An antibody Fv against the IS911 transposase InsN

The target was InsN, a transposase protein of the insertion sequence element IS911 from Pseudomonas. Its sequence, which may represent a single domain, was: MILDTFVGRYYGAQLEAKSVRKSYSNEFKIKAAEMVLDDGESVPDVCESLGLGRTALRRWVEQLRQEREGQTPVGAKAITPEQQRIQELEALVRQKDRDIEILKKASALLLRDSKDRSR

The site comprised a helix ending in Val36, Leu37, Asp38 and Asp39, a loop of Gly40, Glu41 and Ser42, and a helix beginning with Val43, Pro44 and Asp45. A further helical stretch supplied Arg54, Thr55, Arg58, Val61, Glu62, Arg65 and Arg68.

The starting antibody was: VH: QVQLQQSGPRLVRPSQTLSLTCAISGDSVSSGRSIWSWIRQSPSRGLEWLGRTRYVSEWRDDYAVSVKSRITVNPDTSRNQFTLQLNSVTPEDTALYYCARAPIYSSSIGHYFAYWGQGTLVTVSS VL: QSALTQPASVSGSPGQSITISCTGTSSDIGDDIYVSWYQQHPDKAPKVLLYEDSKRPSGVSSRFSGSKSGNTASLTISGLQAEDQADYHCSSLASGNVWVFGGGTKLTVL

Antibody residues are marked HC (heavy chain) or LC (light chain) and numbered sequentially along each chain; unmarked residues belong to the target. All structures were computed rather than measured, as was every judgment that a mutation strengthened, weakened or preserved binding.

1. The first mutant combined HC I109Q in CDR-H3 with LC A94D, S95Y and N97Y in CDR-L3. The starting antibody had no reliable placement on the target, so the original residues had no assignable contacts. The mutant underperformed in silico and was dropped. Its own placement was also uncertain, leaving no structural explanation.

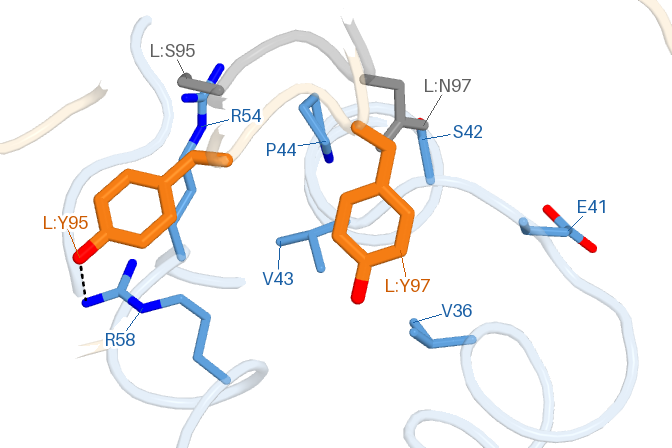
LC N97Y and S95Y are shown near target Glu41, Ser42, Pro44 and Arg54, with the old binder laid onto the new pose, old side chains gray, new ones orange and target residues blue. Throughout, dashed lines are the polar contacts of just the one model drawn; the text counts only contacts that most of the models share.

2. HC S107Y, I109S and H111Y in CDR-H3 were joined by LC N97H, again at positions without known partners. This mutant was expected to be a weaker binder than the start. Tyrosines often serve antibody interfaces well, but this set produced no convincing binding geometry.

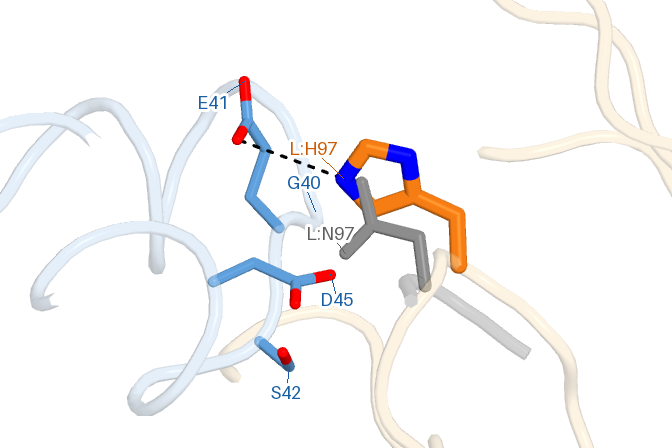
LC N97H is shown with target Gly40, Glu41, Ser42 and Asp45.

3. HC R54N replaced a CDR-H2 arginine, its contacts undefined, with a shorter, neutral amide. The mutation was predicted to destabilize the complex. The arginine's charge or reach may have mattered, although the model was too uncertain to say.

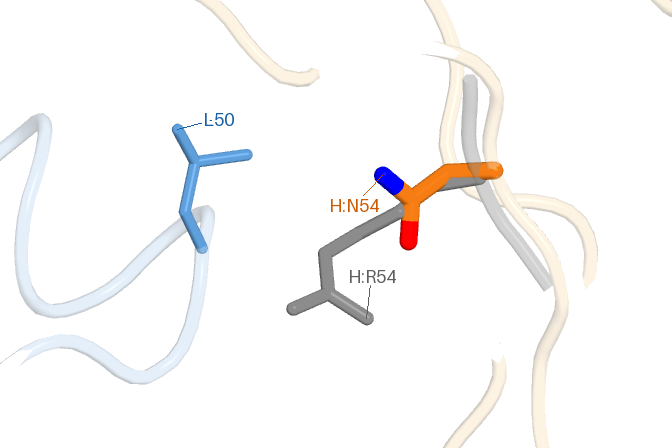
HC R54N is shown near target Leu50, with the old binder laid onto the new pose.

4. LC N97T exchanged a CDR-L3 amide, still without an assigned partner, for a branched side chain bearing a hydroxyl. It underperformed the starting antibody in silico. No trustworthy contacts emerged, but the result suggested that being small and polar was not enough here.

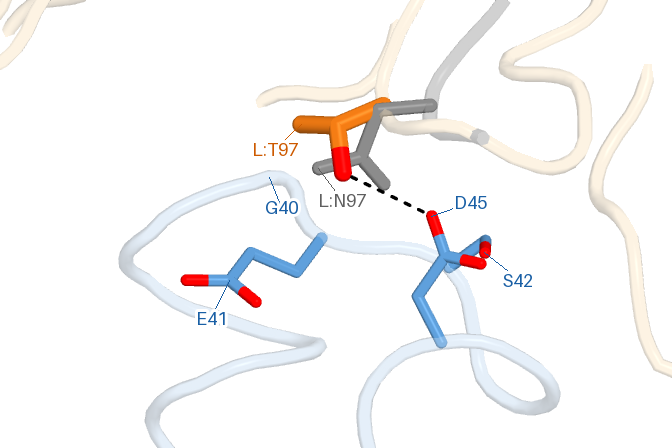
LC N97T is shown with target Gly40, Glu41, Ser42 and Asp45.

5. HC S107G removed the side chain of a CDR-H3 serine whose contacts were likewise unknown. The mutant was expected to be a stronger binder and became the running best. The antibody now took up a defined position, with the backbone of HC Gly107 hydrogen-bonded to Arg65. Glycine permits backbone angles that other residues disfavor, which may have let the loop settle against the helix.

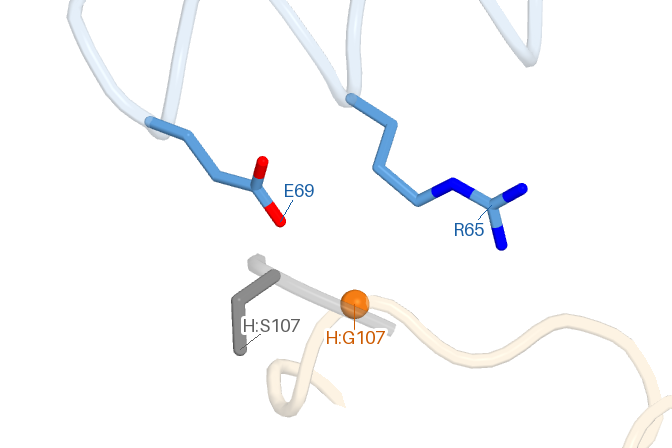
HC S107G is shown with target Arg65 and Glu69.

6. HC G110T added a side chain at a CDR-H3 glycine that had no persistent contact with the target. It was predicted to destabilize the complex and was set aside. The binding geometry became uncertain again, perhaps because the loop, in this sequence context, accommodated a branched residue poorly.

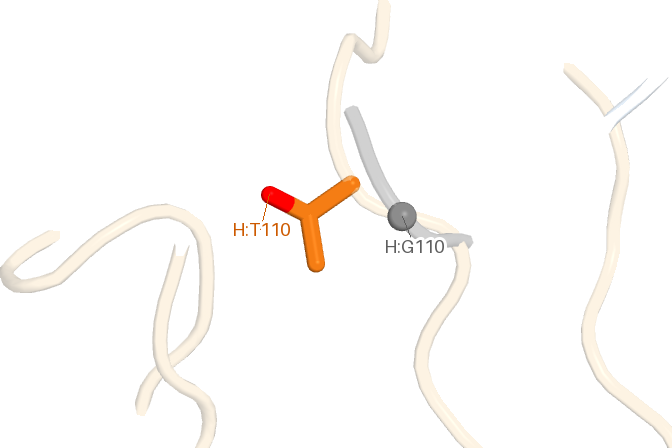
HC G110T is shown with no target residue close enough to draw.

7. HC R52H and H111P were combined with LC A94D and G96F. HC Arg52 had hydrogen-bonded to the Gly40 backbone, while HC His111 had bonded to the Leu37 backbone and rested against Leu37 and Gly40. LC Ala94 had grazed Ser42, and the LC Gly96 backbone had bonded to Asp45. The mutant was expected to be a far weaker binder. It could not be placed reliably, plausibly because several hydrogen bonds were disturbed at once, though no single mutation could be blamed.

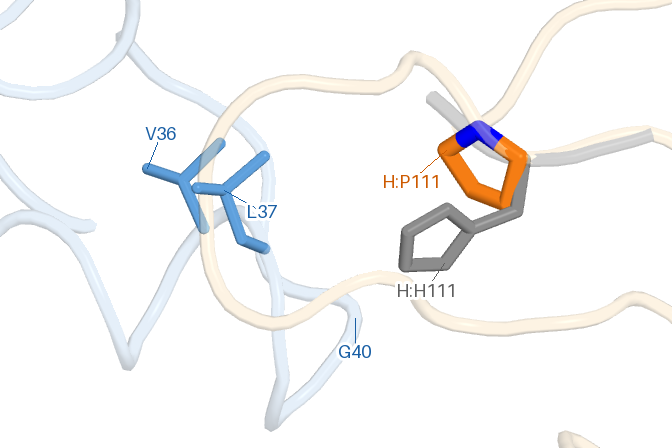
HC H111P is shown with target Val36, Leu37 and Gly40, the mutant laid onto the earlier design's pose.

8. This mutant carried HC I35V, W36D and G107S with LC I33G. In CDR-H1, HC Ile35 had brushed Gly40 and HC Trp36 had made no lasting contact. HC Gly107 had bonded to Arg65, and LC Ile33 in CDR-L1 had lain against Pro44. The combination underperformed by a wide margin in silico. No dependable geometry remained. Undoing the earlier glycine mutation probably contributed, and losing the large nonpolar side chains may have added to the cost.

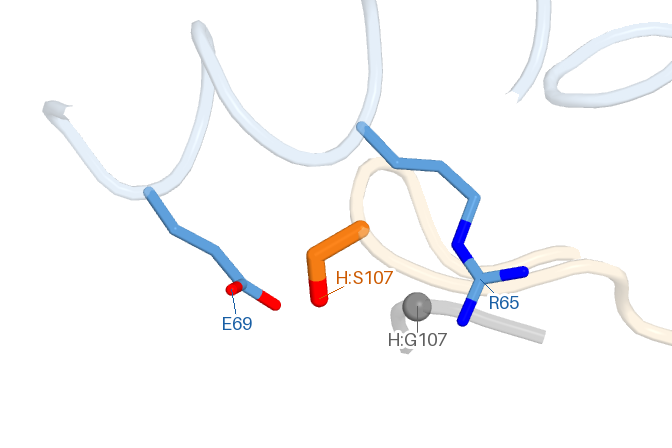
HC G107S is shown with target Arg65 and Glu69.

9. LC D32G removed a CDR-L1 aspartate that had packed against Val43 and Pro44 and formed salt bridges with Arg54 and Arg58. The mutation was predicted to stabilize the complex greatly, and the mutant became the running best. The glycine only skimmed Val43, Arg54 and Arg58, but hydrogen bonds appeared between the LC Ser26 backbone and Arg54, and between HC His111 and the Glu41 backbone. HC Ile109 shifted its packing from Val61 and Arg65 to Leu37. Removing the side chain apparently allowed a better overall fit, worth more than the salt bridges.

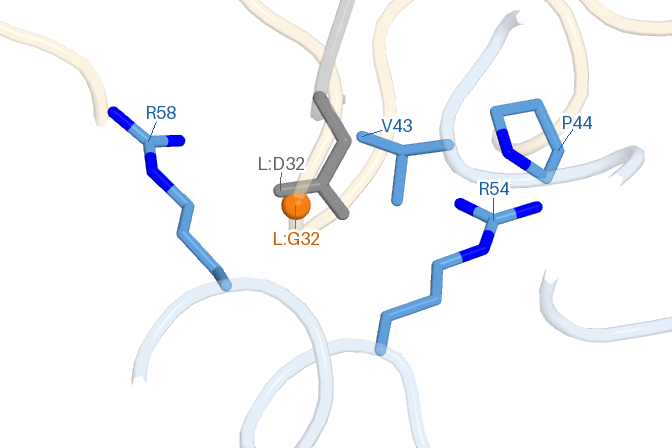
LC D32G is shown with target Val43, Pro44, Arg54 and Arg58.

10. LC Y34R replaced a CDR-L1 tyrosine that had lain against Val43 and Arg58. The mutant underperformed the running best in silico. The arginine formed a salt bridge with Glu62 but sat near the similarly charged Arg65. Arg58 switched its salt bridge from LC Asp53 to LC Asp31, and HC His111 lost its bond to Glu41. A neutral ring probably suited this arginine-rich surface better than another positive charge.

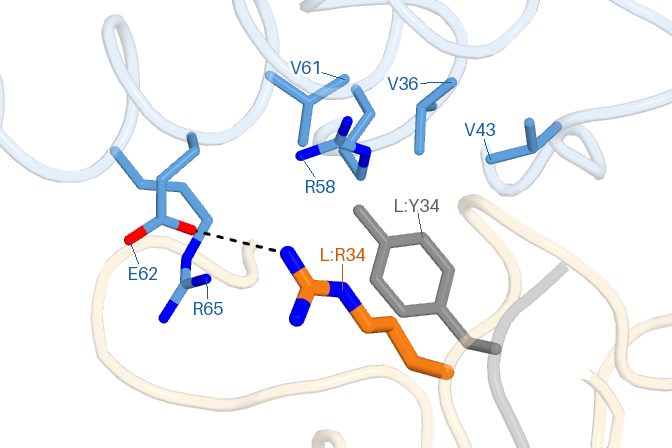
LC Y34R is shown with target Val43, Arg58, Glu62 and Arg65.

11. LC N97D turned an amide into a carboxylate of similar shape. The asparagine had packed against Glu41 and hydrogen-bonded to Glu41 and Ser42, including the Ser42 backbone, while its own backbone bonded to Asp45. This mutant was expected to be a much weaker binder. Its position could not be resolved, but aspartate lacks the amide's hydrogen-bond donor and would bring negative charge near Glu41 and Asp45. Together with the threonine result, this pointed to a specific need for the amide.

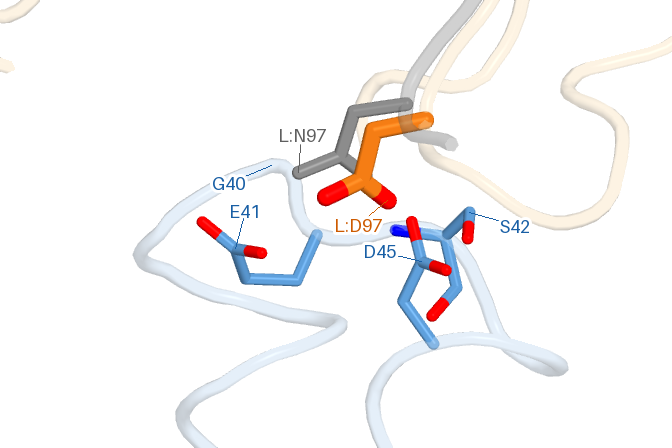
LC N97D is shown with target Glu41, Ser42 and Asp45, the mutant laid onto the earlier design's pose.

12. HC R54S accompanied LC Y34P, K55L and G96I. HC Arg54 had bonded to the Asp39 backbone and formed a salt bridge with Glu41. LC Tyr34 had covered Val43 and Arg58, LC Lys55 in CDR-L2 had sat near Arg65, and the LC Gly96 backbone had bonded to Asp45. The set was predicted to destabilize the complex severely. No credible arrangement was found, and any relief of repulsion at Arg65 was presumably outweighed by losses elsewhere.

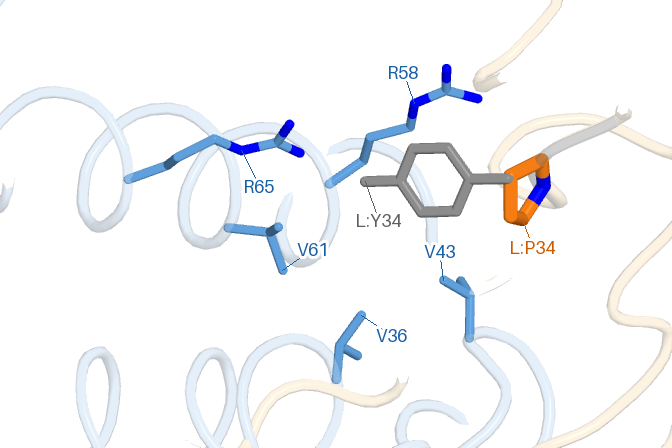
LC Y34P is shown with target Val43, Arg58 and Arg65, the mutant laid onto the earlier design's pose.

13. HC V56R put a long, charged side chain in place of a CDR-H2 valine that had touched Asp39. The mutant roughly matched the running best in silico and was not retained. The arginine packed against Asp38 and Asp39, bonded to the Asp38 backbone and formed a salt bridge with Asp39. The cost of desolvating and ordering it may have cancelled these gains.

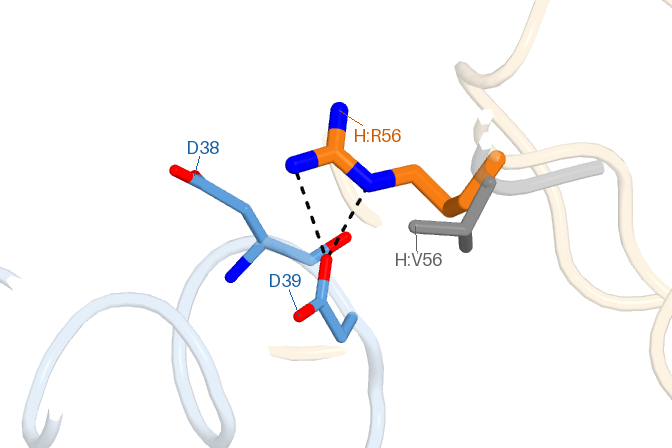
HC V56R is shown with target Asp38 and Asp39.

14. LC S95H enlarged a CDR-L3 serine that had rested on Pro44. Predicted binding was essentially unchanged, so the serine stayed. The histidine preserved the Pro44 contact and added a hydrogen bond to Glu48, which, at the edge of the site, may simply have replaced a bond to water.

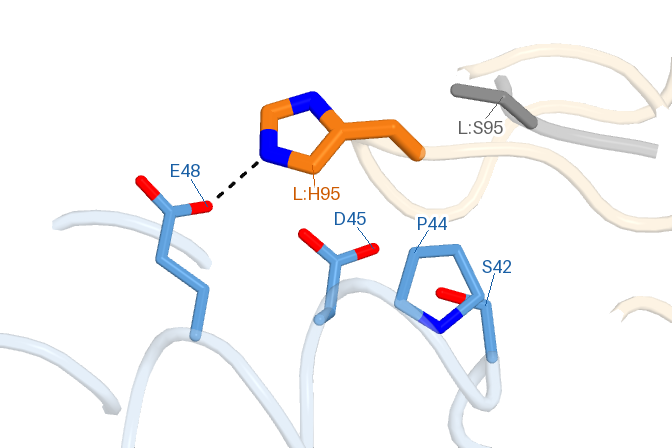
LC S95H is shown with target Ser42, Pro44, Asp45 and Glu48.

15. HC R33G in CDR-H1 and HC S106G and G110T in CDR-H3 were combined with LC L93F in CDR-L3. Of the old residues, only LC Leu93 had a consistent partner, Ser42. The mutant outperformed in silico and became the running best. LC Phe93 spread across Gly40, Glu41 and Ser42, while HC Gly33 grazed Asp38, HC Thr110 grazed Arg65 and HC Gly106 remained unengaged. HC Ser108 gained packing on Leu37 and a hydrogen bond to Arg68, and HC Ile109 bonded to Leu37 backbone to backbone. The bonds from HC His111 to Glu41 and from LC Ser26 to Arg54 were lost. Broader aromatic packing and a rearranged CDR-H3 may both have helped, but neither was isolated. HC G110T, unfavorable alone, was either accommodated in this setting or outweighed.

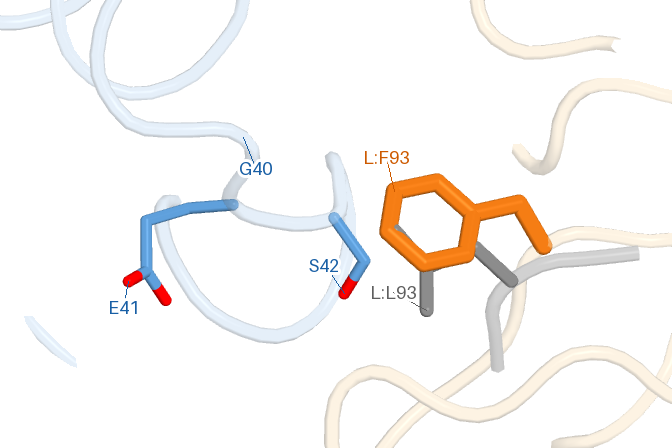
LC L93F is shown with target Gly40, Glu41 and Ser42.

16. HC R60K and S108V were paired with LC I33G and W99Y. HC Arg60 in CDR-H2 had lightly touched Asp39 and Glu41, HC Ser108 had engaged Leu37 and Arg68, and LC Ile33 had packed against Pro44. LC Trp99 in CDR-L3 had no regular partner. The mutant was expected to be a far weaker binder. HC Val108 still met Leu37 but lacked the hydroxyl to bond with Arg68, and the other new residues made no sustained contact. HC Ile109 gained packing on Asp39 and Gly40, and the LC Asp31 backbone bonded to Arg58. However, Arg58 lost LC Tyr34 and LC Asp53 as partners, and Ser42 lost its bond to LC Ala94, suggesting that the disruption spread beyond the mutated positions.

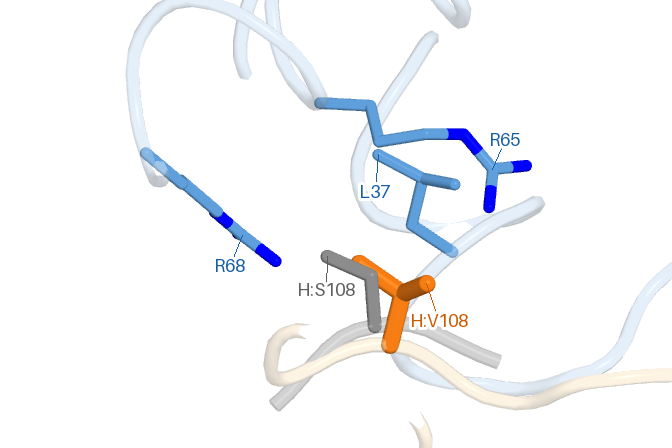
HC S108V is shown with target Leu37, Arg65 and Arg68.

The best design overall was mutant 15, carrying HC R33G, S106G, S107G and G110T with LC D32G and L93F. It far outperformed the start in silico, although its interface was modelled with only moderate confidence. Its sequence was: VH: QVQLQQSGPRLVRPSQTLSLTCAISGDSVSSGGSIWSWIRQSPSRGLEWLGRTRYVSEWRDDYAVSVKSRITVNPDTSRNQFTLQLNSVTPEDTALYYCARAPIYGGSITHYFAYWGQGTLVTVSS VL: QSALTQPASVSGSPGQSITISCTGTSSDIGDGIYVSWYQQHPDKAPKVLLYEDSKRPSGVSSRFSGSKSGNTASLTISGLQAEDQADYHCSSFASGNVWVFGGGTKLTVL

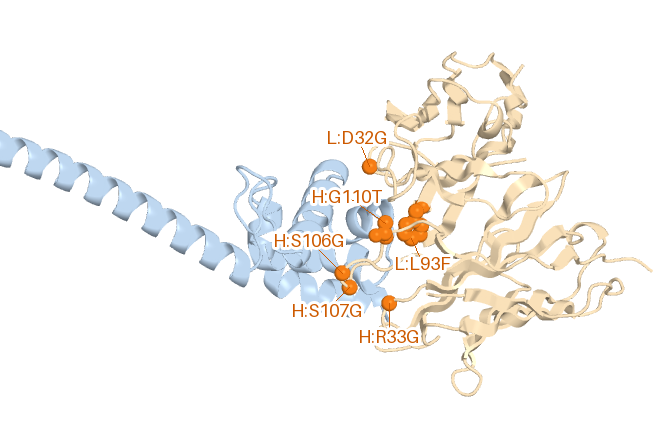
The final complex is shown with the target pale blue, the binder pale orange and the side chains that differ from the start as orange spheres.

The predictions favored a binder that surrounded the loop from Gly40 to Ser42 with hydrogen-bond donors. HC Arg52 and HC Arg54 engaged the target backbone, the latter also pairing with Glu41, and the LC Asn97 amide had the clearest support from single mutations. The backbones of LC Ala94 and LC Gly96 bonded to Ser42 and Asp45. Nonpolar or aromatic side chains supplied the packing: LC Phe93 over the loop, LC Ile33 on Pro44, and LC Tyr34 on Val43 and Arg58. In CDR-H3, a small hydroxyl at HC Ser108 reached Arg68, while HC Ile109 and HC His111 covered the helix end around Val36 and Leu37. LC Glu52, LC Asp53 and LC Lys55 offered complementary charges to Arg65, Arg58 and Glu62, respectively.

The predictions also favored glycine at HC 107 and LC 32, apparently for flexibility and room. They disfavored an acid or threonine at LC 97, arginine at LC 34, loss of HC Arg54, and replacement of several contacting residues at once. Extra polar contacts at the rim brought no predicted gain, and overall fit appeared to matter more than adding salt bridges.